Designing a nanobody against a radical SAM protein

The target is a radical SAM core domain-containing protein from the Terrabacteria group. The binding site spans helices and neighbouring loops, mixing aromatic and aliphatic side chains with polar ones.

Target sequence: MDSITYQIGDNLYLNITNRCTNECTFCIRNKSQLFNQNYSLWLEREPSALEVLAAIGDPGKYKQIVFCGYGEPLVRLETVKEILLQPAISEARNTIKRIDTNGLANIFWGKNILPELSGLVDYMSISLNAHDAATYQKICRPFYGLPAFAAILDFIKEAKKVVPQVEISVVDLPIVDQAKCAAIAKELGVKLRIRPYYETTYTP

Starting nanobody sequence: EVQLVESGGGLVQAGESLRLSCAASGSTISTLLMGWYRQPPGKQREGVAAITPAGSLTYAESVKGRFAISKANAKNTVYLQMNSLRPEDTAVYYCKVIRGLRSYWGQGTQVTVSS

Residues are numbered sequentially along each chain, without an antibody numbering scheme. Every structure and binding effect described here is predicted by computation rather than measured.

Initially, the binder's CDR1 loop meets target Ile107, Gly110, Tyr144 and Pro147. CDR2 reaches target Ile107 and several residues from Leu146 to Asp154, while CDR3 lies against target Thr21, Phe108, Phe143 and Tyr144. Each mutant is built from, and compared with, the best design so far, called the baseline. All mutations are in the binder.

1. Problem: What does T58F, which puts an aromatic ring in CDR2, do? Solution: The mutant scores below the baseline. Binder Thr58 rests against target Leu146 and Pro147, whereas the phenylalanine version cannot be placed reliably. These neighbours are hydrophobic, but the ring may be too bulky for the space beside them.

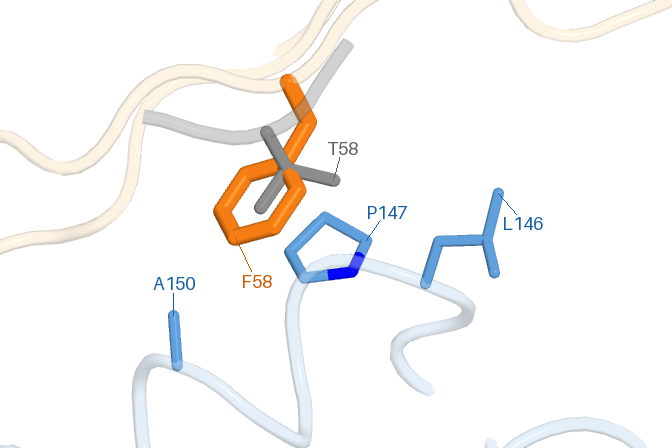
T58F is shown near target Leu146, Pro147 and Ala150, with the old side chain gray, the new one orange and target residues blue. In every panel, a dashed line is a polar contact in that particular model; only those that persist from model to model count as bonds in the text.

2. Problem: How does S56Q/L101I/R102H, spanning CDR2 and CDR3, fare? Solution: It scores far below the baseline. Beforehand, binder Ser56 hydrogen-bonds to target Asp154, binder Leu101 lies against target Thr21, Phe108 and Phe143, and binder Arg102 grazes that same Phe143. The new contacts are uncertain, and no single mutation can be blamed.

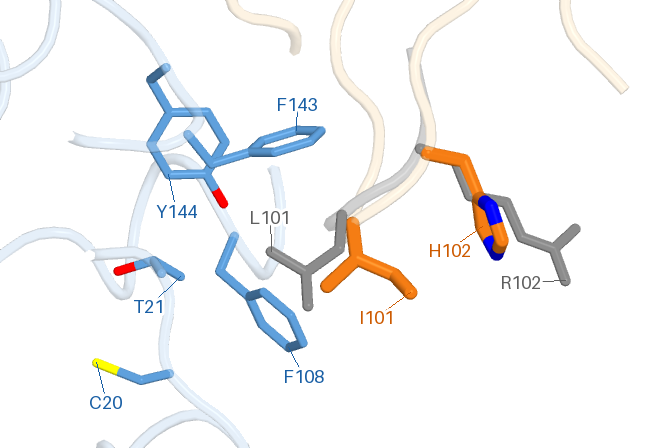
L101I and R102H are overlaid on the earlier pose, with target Cys20, Thr21, Phe108, Phe143 and Tyr144.

3. Problem: What follows when A54E adds a negative charge to CDR2? Solution: The result scores far below the baseline. Binder Ala54 sits against target Asp154, so glutamate could bring two acids together. Repulsion is a reasonable inference, although there is no dependable structure to confirm it.

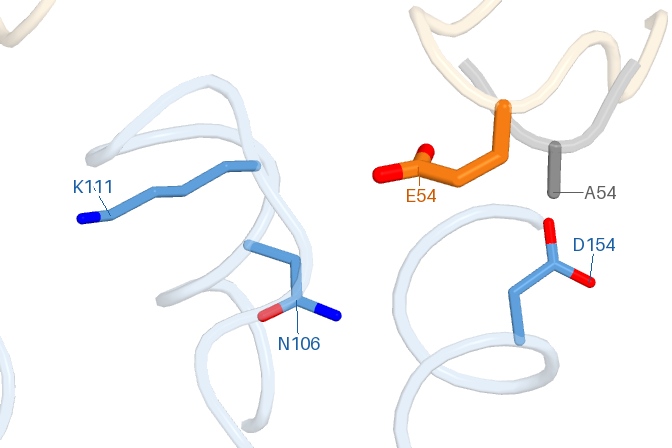
A54E is shown with target Asn106, Lys111 and Asp154.

4. Problem: How does T58D, placing a short acid in CDR2, compare? Solution: This mutant scores far below the baseline, and its placement is unclear. Threonine offers a methyl group to target Leu146 and Pro147. Aspartate's charge would probably be costly to bury against these nonpolar residues.

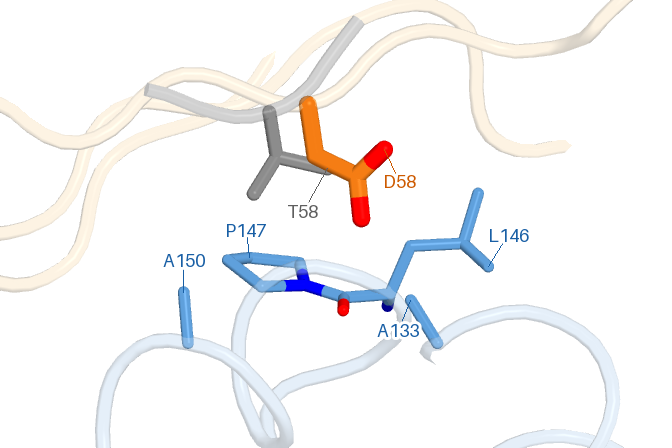
T58D appears beside target Ala133, Leu146, Pro147 and Ala150.

5. Problem: What is the effect of L33Q in CDR1? Solution: Glutamine scores far below the baseline's leucine. Binder Leu33 nestles among target Ile107, Tyr144 and Pro147, and the mutant yields no convincing complex. A flexible, polar amide seems a poor match for this hydrophobic patch.

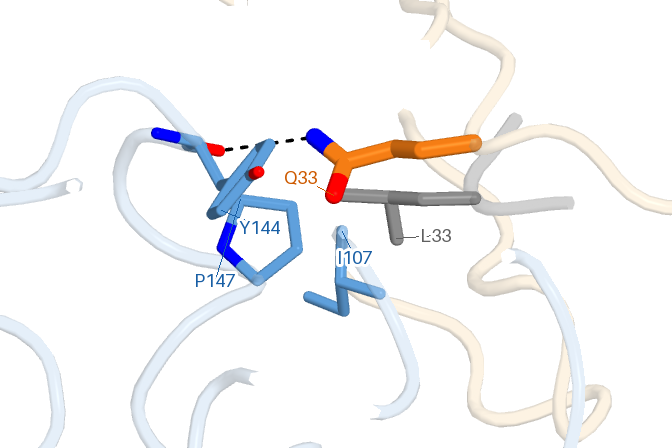
L33Q is shown with target Ile107, Tyr144 and Pro147.

6. Problem: What happens with P53A/T58R/G100N, in CDR2 and CDR3? Solution: Together they score far below the baseline. In the baseline, binder Pro53 touches target Ile107, binder Thr58 meets target Leu146 and Pro147, and the backbone of binder Gly100 hydrogen-bonds to target Phe108 and Tyr144. The mutant has no trustworthy pose. Altered loop shapes or arginine's bulk and charge could be responsible, but their effects cannot be separated.

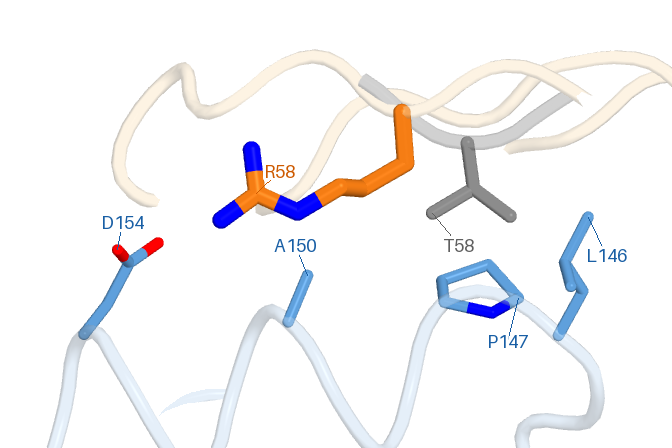
T58R is shown near target Leu146, Pro147, Ala150 and Asp154.

7. Problem: What does removing a CDR2 methyl group through A54G do? Solution: The mutant scores about level with the baseline, so alanine stays. Glycine only brushes target Asp154, and binder Thr58 loses its contact with target Pro147. Those losses appear to cost little in this design.

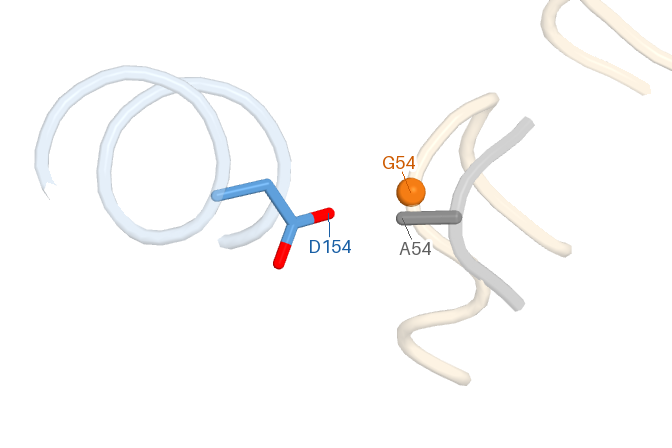
A54G appears next to target Asp154.

8. Problem: How does S103A, which removes a CDR3 hydroxyl, fare? Solution: It scores above the baseline and is carried forward. Serine and alanine both make only glancing contact with target Phe143, so the contacts do not explain the gain.

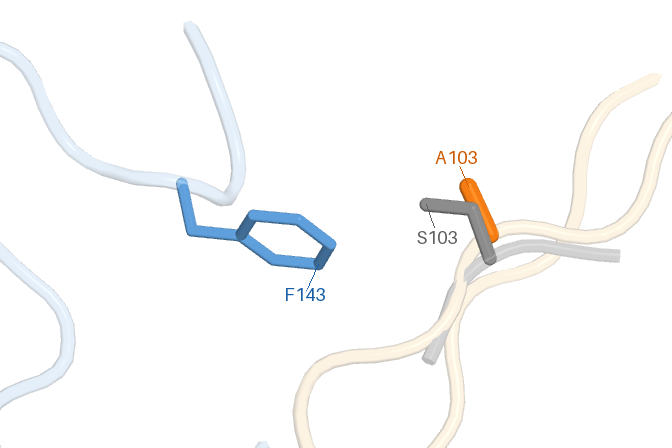
S103A is shown with target Phe143.

9. Problem: What comes of shortening a CDR2 side chain with T58A? Solution: Alanine scores below the baseline. It still meets target Leu146 and Pro147, so no lost contact accounts for the drop. Since phenylalanine and aspartate also fall short, threonine's modest, uncharged, branched shape may simply fit better.

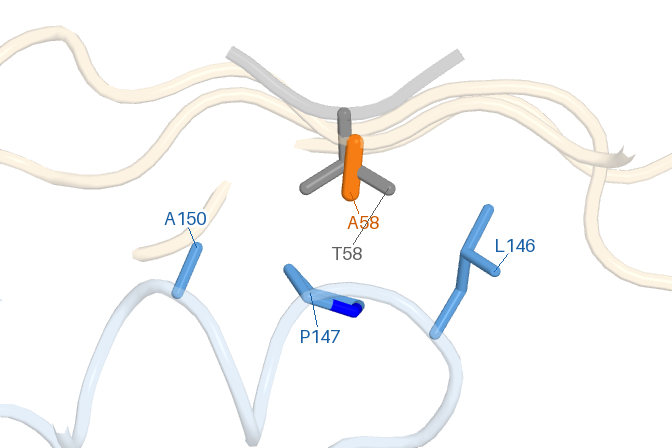
T58A appears beside target Leu146, Pro147 and Ala150.

10. Problem: What does enlarging a CDR2 side chain with A50Y do? Solution: The mutant scores above the baseline and replaces it, keeping S103A. Binder Ala50 touches only target Pro147, while tyrosine reaches target Leu146 as well. Its ring probably covers more of this nonpolar surface.

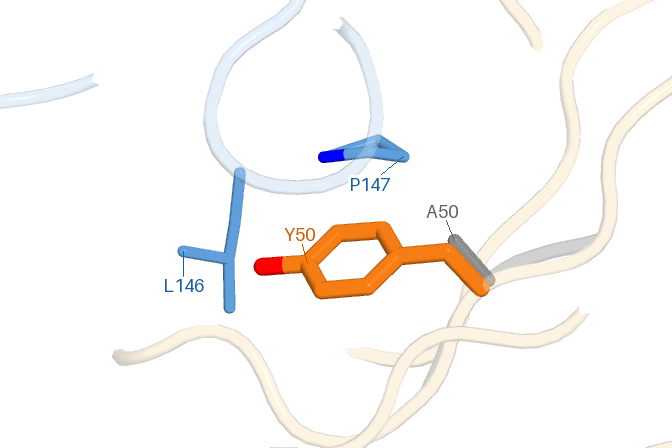
A50Y is shown with target Leu146 and Pro147.

11. Problem: How does I98P in CDR3 compare? Solution: It scores far below the baseline. Binder Ile98 leans on target Tyr144, but the proline mutant cannot be positioned with confidence. Proline has less reach and restricts the backbone, either of which might disturb this packing.

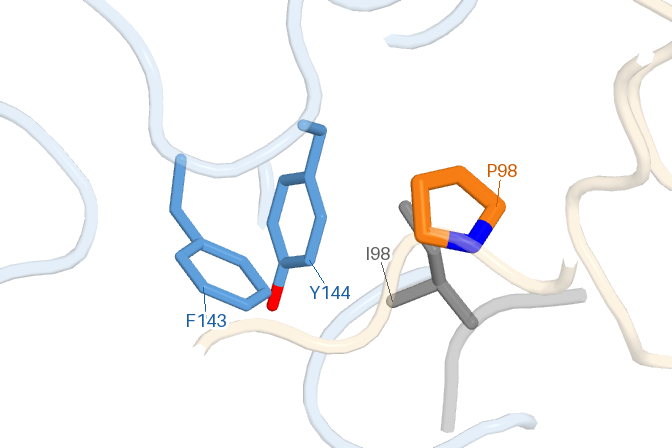
I98P is overlaid on the earlier pose, with target Phe143 and Tyr144.

12. Problem: What about L101P, further along CDR3? Solution: This too scores far below the baseline. Binder Leu101 presses against target Phe108 and Phe143, whereas proline scarcely reaches the latter. Binder Gly100 also loses its backbone hydrogen bond to target Tyr144, suggesting that the disturbance spreads along the loop.

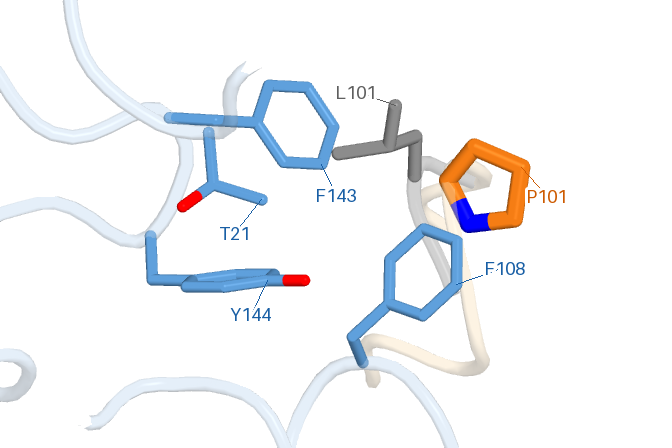
L101P is shown with target Thr21, Phe108, Phe143 and Tyr144.

13. Problem: What does A54G in CDR2 do with A50Y/S103A in place? Solution: Now it scores far below the baseline. As before, contact with target Asp154 dwindles, which does not explain the different outcome. A mutation's effect apparently depends on the rest of the design.

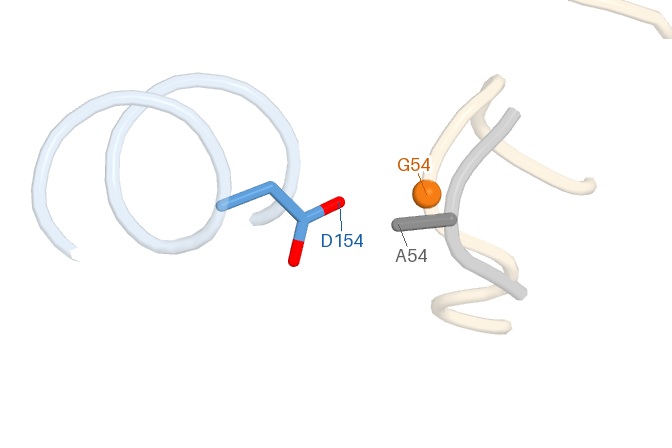
A54G is shown beside target Asp154.

14. Problem: How does L33W/T52V/A54Y, across CDR1 and CDR2, fare? Solution: The combination scores above the baseline, and all three mutations are kept. Binder Trp33 retains leucine's contacts with target Ile107 and Tyr144, loses target Pro147, and adds a hydrogen bond to the Tyr144 backbone, presumably through its ring NH. Binder Val52 trades threonine's contacts with target Ala150 and Ala151, and its hydrogen bond to target Asp154, for nonpolar packing against target Ile107 and Pro147. Binder Tyr54 gives up alanine's contact with target Asp154 and only skims target Asn106, Lys111 and Asn112. Target Gly110 gains a contact with binder Pro53 but loses its hydrogen bond with binder Thr31. A better hydrophobic fit may outweigh the lost bonds, though no one mutation can take the credit.

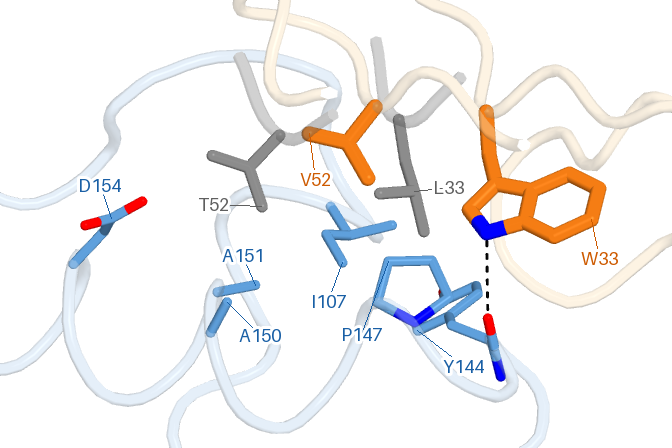
L33W and T52V are shown with target Ile107, Tyr144, Pro147, Ala150, Ala151 and Asp154.

15. Problem: What happens when G100L adds a side chain in CDR3? Solution: The mutant scores below the baseline. Leucine packs against target Phe108, but glycine's backbone hydrogen bond to target Tyr144 disappears. Binder Tyr54 gains contact with target Lys111 and a hydrogen bond to the backbone of target Asn112, without making up the difference. Glycine may permit a backbone shape that matters more than the extra packing.

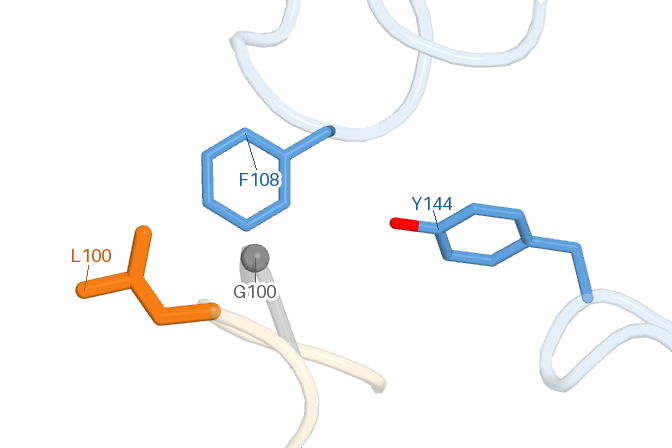
G100L appears with target Phe108 and Tyr144.

The best design is mutant 14, carrying L33W/A50Y/T52V/A54Y/S103A. It scores far above the starting nanobody, and its interface is predicted with confidence.

Final sequence: EVQLVESGGGLVQAGESLRLSCAASGSTISTLWMGWYRQPPGKQREGVAYIVPYGSLTYAESVKGRFAISKANAKNTVYLQMNSLRPEDTAVYYCKVIRGLRAYWGQGTQVTVSS

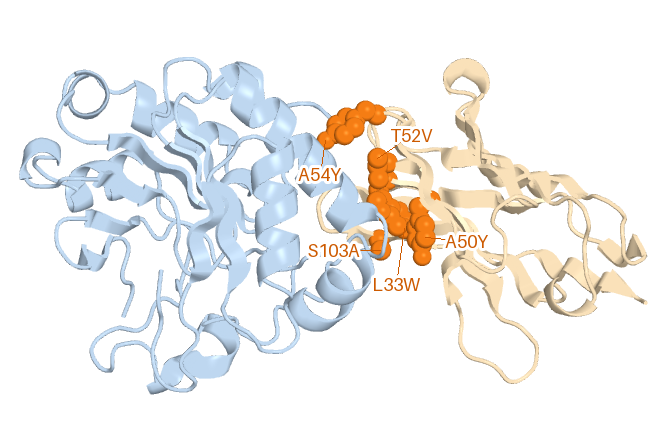
The whole final complex is shown with the target pale blue, the binder pale orange and side chains that differ from the start as orange spheres.

The predictions favor a binder that covers target Ile107, Tyr144, Leu146 and Pro147 with aromatic and nonpolar side chains. On the binder, that means tyrosine at 50, threonine at 58 and the retained proline at 53, together with Trp33 and Val52, which are supported only as a set with Tyr54. In CDR3, they favor aliphatic Ile98 and Leu101 against target Phe108, Phe143 and Tyr144, with binder Gly100 supplying a backbone hydrogen bond. Binder Ala103 is also preferred, for reasons that remain unclear.

The predictions disfavor proline at binder positions 98 and 101, leucine at 100, glutamine at 33, acids at 54 and 58, and either a ring or alanine at 58. Glycine at 54 is risky, tolerated in one design and heavily penalized in another.